Mutations in a nanobody designed against a 4'-phosphopantetheinyl transferase

The target was a 4'-phosphopantetheinyl transferase superfamily protein from Eubacteriales, possibly one domain of it. The site spanned several helices and the neighbouring strands and loops, mixing aromatic and charged side chains. The binder was a 116-residue nanobody.

Target sequence: MISQEIEHLIELNMESLKNYIDLNYALVDMGKIHEKLQISDSQYLSLLSEREVEYLEEFKIYKKKLQWLCGRYAVKKALFKYKIFKKSIVDLNSVDVLKGADSAPYIHQYPNINVSITHSFPYCIGVVSENNIGVDVEKIFKVENSLINFFFSDREKSILSKGTTLHERNVQAIKYWTRKEAISKFLRLGMNMDFKKLDTVDDELQIGDYKIKLFSFVYKDCCLSLALPCSESFK

Starting nanobody: QVQLVESGGGLVQPRGSLRLSCAASGFLADVLLLSWYRQAPGKEREMVSTIRVESGGTNYSDSVKGRFTISRDNAKNTVYLHMNSLKPEDTAVYYCNALSDEESPWGQGTQVTVSS

Residues are numbered sequentially along each chain, not by an antibody scheme. All structures, and all judgements of whether binding rose, fell or held, came from computation rather than measurement. Each variant was compared with the parent sequence, meaning the best design up to that point.

The first variant changed threonine 58 to isoleucine in CDR2 and serine 100 to threonine in CDR3. The old residues grazed the target's Met191 and Phe141, respectively. In terms of predicted binding, the pair left the nanobody on par with the parent sequence, and it was not kept. Both new side chains remained just as peripheral, which may explain the lack of effect.

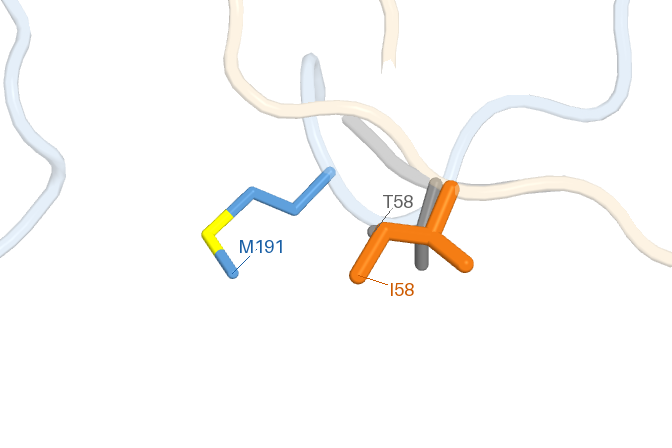
Threonine 58 to isoleucine beside the target's Met191, with the old side chain gray, the new one orange and target residues blue. Dashes in these pictures mark polar contacts in a single prediction; a bond that most other predictions lack is treated as absent in the text.

Arginine 52 to asparagine shortened a CDR2 side chain that lay against the target's Trp177 and Phe195. Predicted binding was worse than that of the parent sequence, so arginine stayed. The variant could not be placed reliably on the target. Asparagine probably lacked the reach and charge that let arginine pair with aromatic rings.

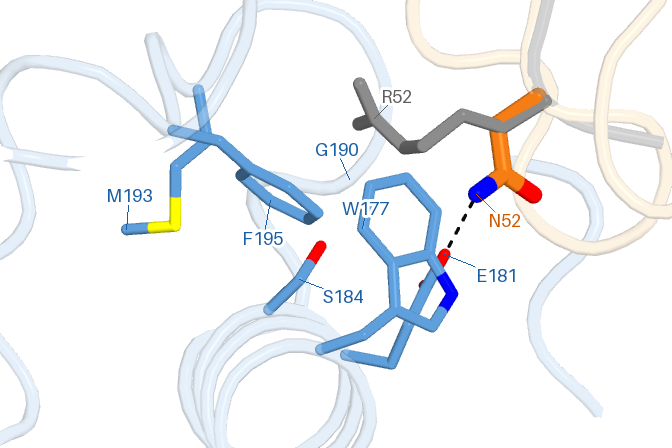
Arginine 52 to asparagine, with target residues including Trp177, Glu181 and Phe195.

Aspartate 101 to leucine altered a CDR3 residue resting on the target's Lys139 and Phe141. The variant's computed affinity decreased sharply, and it was discarded. No dependable binding arrangement emerged, though a carboxylate may suit the polar surroundings of that lysine better than a hydrocarbon does.

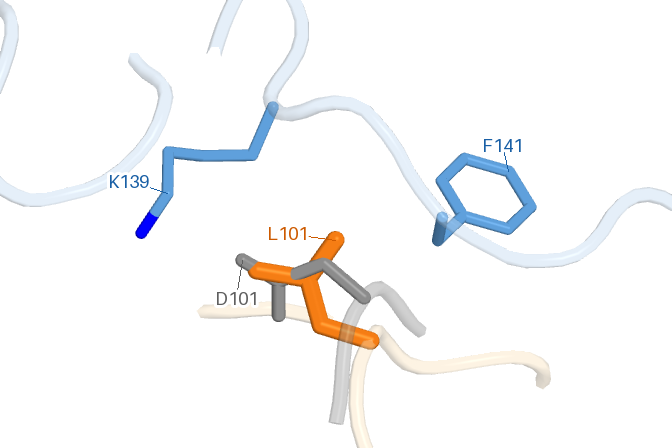
Aspartate 101 to leucine near the target's Lys139 and Phe141.

Glutamate 54 to leucine replaced a CDR2 residue that only brushed the target's Ile117 and Lys185. This mutation severely undermined the modelled interaction and was dropped. The position of the bound variant was uncertain, and glutamate's faint contacts did not explain so large a loss.

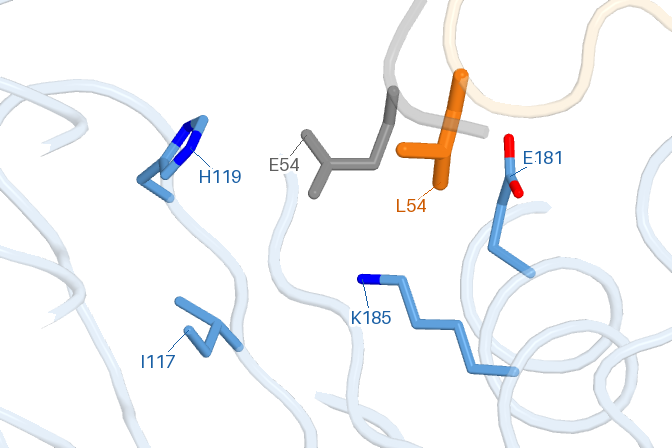
Glutamate 54 to leucine, with the target's Ile117, His119, Glu181 and Lys185.

Glycine 57 to aspartate added a side chain in CDR2, where glycine had scarcely met the target's Met191. The mutation was predicted to make the nanobody a superior binder, and this variant became the parent sequence. Asp57 lay against the target's Asn192 and hydrogen bonded to the backbone of Met193. The binder's Thr58 gained a backbone hydrogen bond to the same asparagine, while its Leu99 left the target's Leu147. A short hydrogen-bond acceptor seemed well matched to this loop's available backbone.

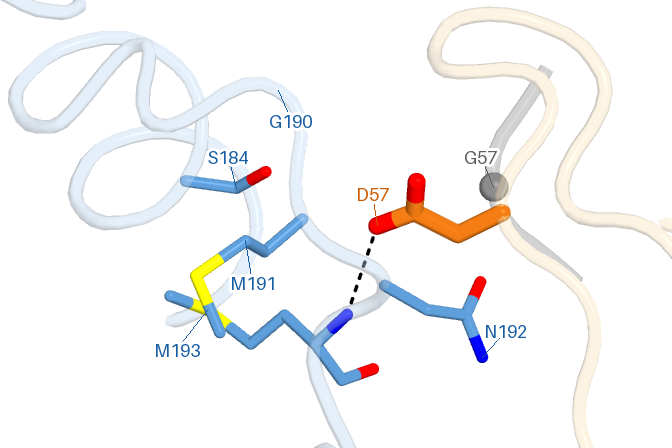
Glycine 57 to aspartate beside the target's Met191, Asn192 and Met193.

Leucine 33 to tryptophan enlarged a CDR1 residue nestled against the target's Leu147, Phe151 and Trp177. Computed binding was far worse than that of the parent sequence, and leucine was retained. The modelling did not settle on a credible complex. The indole ring was probably too large for a space already lined with bulky side chains.

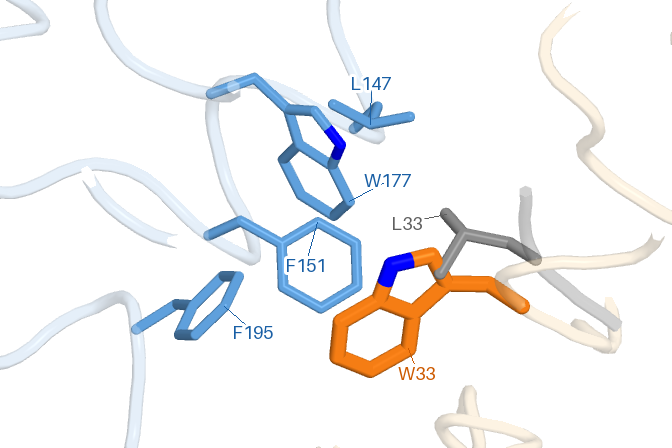
Leucine 33 to tryptophan among the target's Leu147, Phe151, Trp177 and Phe195.

The next variant combined leucine 32 to lysine in CDR1 with serine 104 to glutamine in CDR3. Leu32 had touched the target's Glu138 and Phe141, whereas Ser104 had no consistent partner. Predicted affinity increased, and both mutations were carried forward. Lys32 formed a salt bridge with the target's Glu138, and Gln104 reached the backbone of its Lys142 with a hydrogen bond. Meanwhile the binder's Leu33 lost the target's Leu147 and Trp177, and its Arg52 lost a salt bridge to Glu181. Charge pairing and longer polar reach were both plausible benefits, but neither mutation was tested alone.

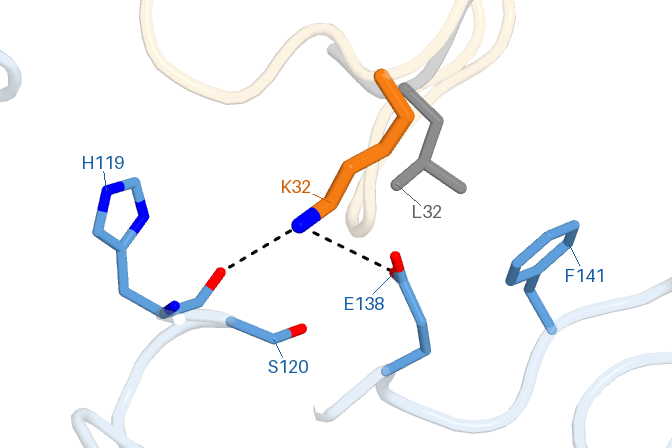
Leucine 32 to lysine, with the target's His119, Ser120, Glu138 and Phe141.

Alanine 29 to serine in CDR1 was paired with asparagine 59 to valine in CDR2. The alanine had contacted the target's Ile61 and Lys63, and the asparagine its Phe150. Together the mutations undermined the modelled interaction, and neither was kept. On the target, Ser29 retained only Lys63, while Val59 added Phe151. The binder's Arg52 regained Glu181 but lost Trp177, its Asp30 lost a salt bridge to Lys63, and its Tyr37 lost a hydrogen bond to Ser146. These scattered losses may have outweighed the gains, but could not be assigned to either mutation.

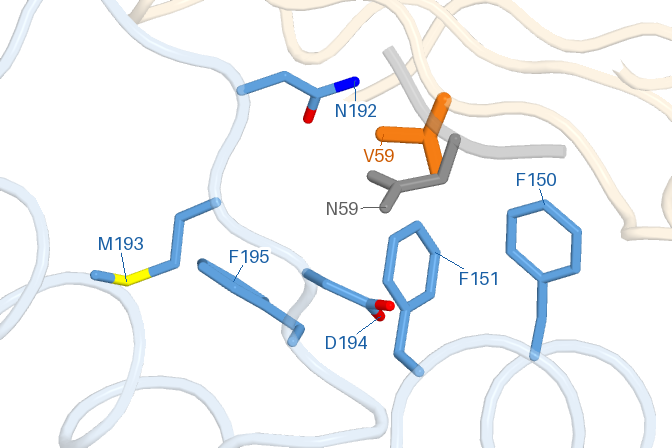
Asparagine 59 to valine, with target residues including Phe150, Phe151 and Met193.

Glutamate 54 to methionine was tried with threonine 58 to valine. By then Glu54 formed a salt bridge with the target's Lys185 but also sat near its like-charged Asp136, and Thr58 bonded through its backbone to the target's Asn192. Predicted binding was on par with the parent sequence, which remained unchanged. Met54 just reached the target's Ser103, and Val58 kept the backbone bond. Removing an attraction and a repulsion together may have roughly balanced out.

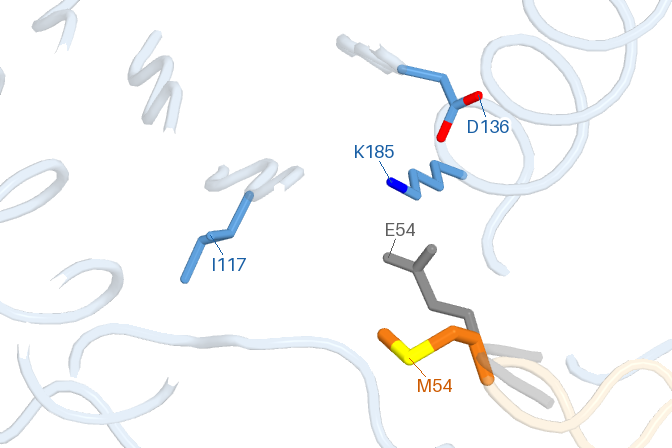
Glutamate 54 to methionine near the target's Ile117, Asp136 and Lys185.

Arginine 52 to leucine replaced a residue that lay on the target's Trp177 and Phe195 and hydrogen bonded to the backbone of its Met193. Computed binding was worse than that of the parent sequence, and the mutation was set aside. Leu52 kept both aromatic contacts and added the target's Phe151, but made no hydrogen bond. Hydrophobic packing alone apparently could not replace arginine's charged tip.

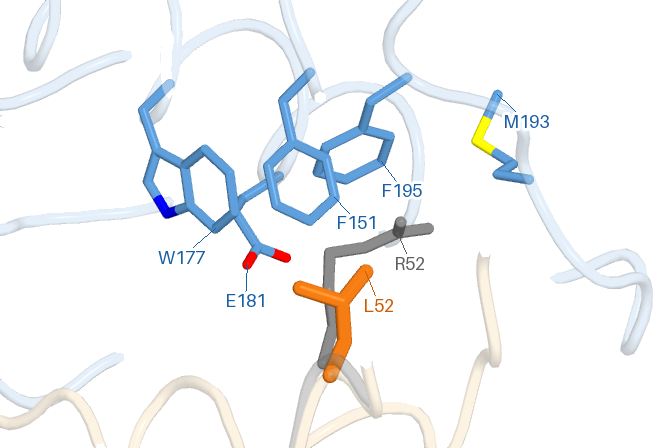
Arginine 52 to leucine among the target's Phe151, Trp177, Glu181, Met193 and Phe195.

Threonine 58 to isoleucine was then tested alone, at a position whose backbone bonded to the target's Asn192. The variant's predicted affinity increased, making it the parent sequence. The backbone bond persisted, while the binder's Leu33 regained the target's Trp177 and its Tyr37 lost the hydrogen bond to Ser146. The contacts offered no clear explanation, since the valine variant had shown these same shifts. Isoleucine had also brought no gain when paired with Thr100 in the starting design, so its benefit may depend on context.

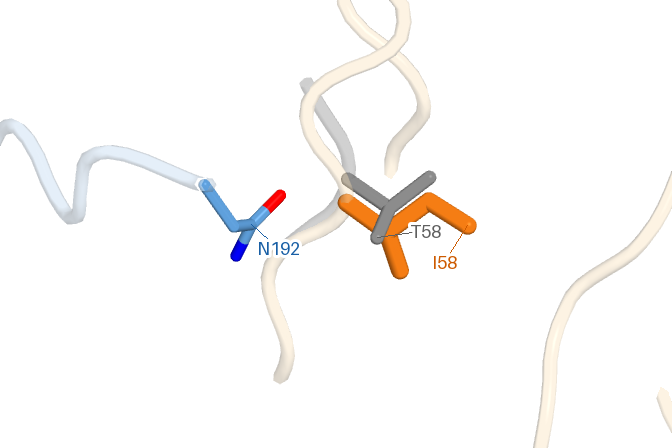
Threonine 58 to isoleucine beside the target's Asn192.

Threonine 50 to serine removed a methyl group from a CDR2 residue facing the target's Phe150 and Phe151. The modelled interaction was reinforced, and serine entered the parent sequence. Ser50 touched the same two rings. The smaller side chain may have fitted them more comfortably, although no change in contacts confirmed this.

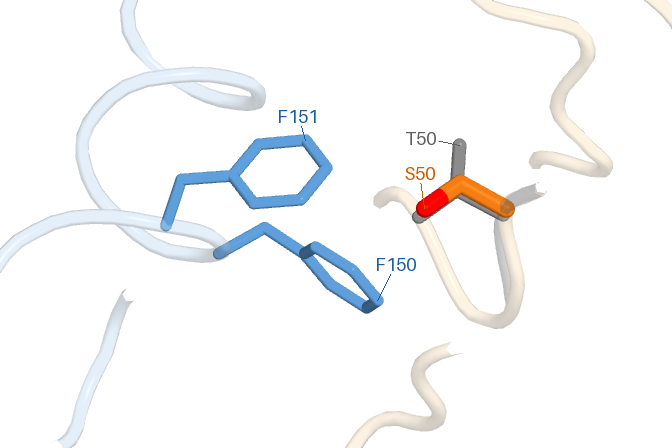
Threonine 50 to serine against the target's Phe150 and Phe151.

Arginine 52 to tyrosine altered a residue that now contacted the target's Phe151, Trp177 and Phe195 and formed a salt bridge with its Glu181. The mutation was predicted to make the nanobody far inferior to the parent sequence, and it was rejected. Of those partners, Tyr52 retained only Trp177. The binder's Asp57 and Asp101 also lost hydrogen bonds to the target's Met193 and Ser120, and new contacts elsewhere did not make up the difference. Like asparagine and leucine, tyrosine lacked the long, flexible, positive side chain that this pocket seemed to prefer.

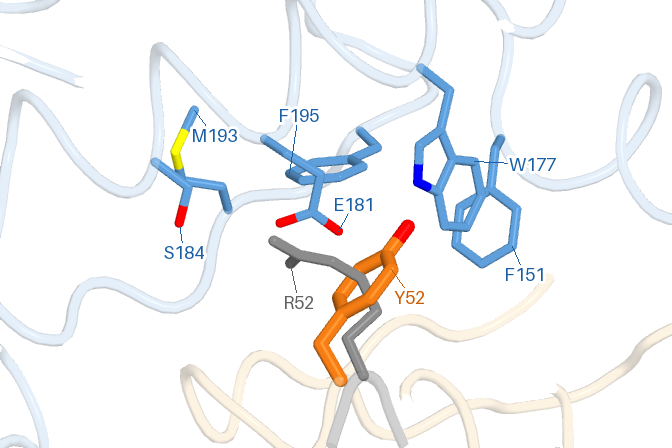
Arginine 52 to tyrosine, with target residues including Phe151, Trp177, Glu181 and Phe195.

Glutamate 54 to proline removed the charge lying between the target's Lys185 and Asp136. Computed affinity was maintained, and the parent sequence stood. Pro54 made no lasting contact with the target. As with methionine, this suggested that glutamate contributed little overall, leaving unexplained the large loss with leucine in the starting design.

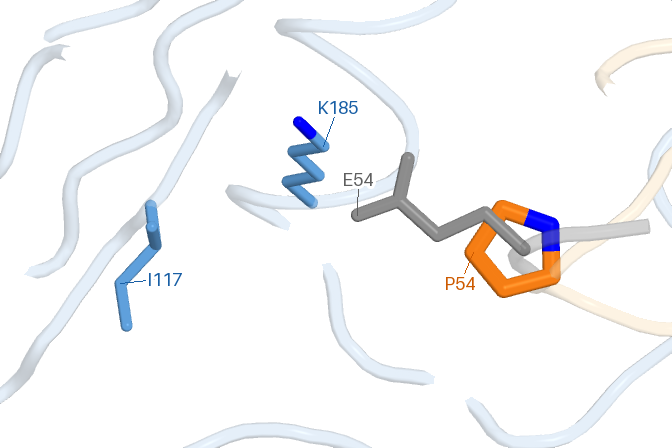
Glutamate 54 to proline near the target's Ile117 and Lys185.

The best design overall carried leucine 32 to lysine, threonine 50 to serine, glycine 57 to aspartate, threonine 58 to isoleucine and serine 104 to glutamine. It was predicted to bind far better than the starting nanobody, and its interface was modelled with confidence.

Final sequence: QVQLVESGGGLVQPRGSLRLSCAASGFLADVKLLSWYRQAPGKEREMVSSIRVESGDINYSDSVKGRFTISRDNAKNTVYLHMNSLKPEDTAVYYCNALSDEEQPWGQGTQVTVSS

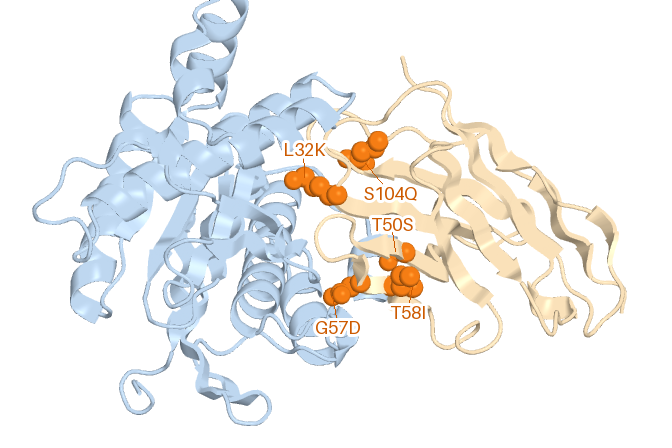
The final complex, with the target pale blue, the binder pale orange and side chains that differ from the start shown as orange spheres.

The predictions favored a binder that covered the target's aromatic patch with modestly sized side chains: Leu33 on Phe151, and Met47 and Ser50 on both Phe150 and Phe151. They favored arginine at binder position 52, lying among the target's rings and pairing with its Glu181. Around this core they favored polar partners, with the binder's Asp57 and the backbone of Ile58 engaging the target's Asn192–Met193 loop, and its Asp101 bonding to the target's Ser120 and the backbone of Phe121. The binder's Lys32 opposite the target's Glu138 was supported only jointly with Gln104, whose own contact was absent from the final model. The predictions argued against tryptophan at binder position 33, leucine at 101, the pairing of Ser29 with Val59, and every replacement tried for Arg52. Position 54 appeared to tolerate methionine or proline, but leucine there was disfavored in the one background tested.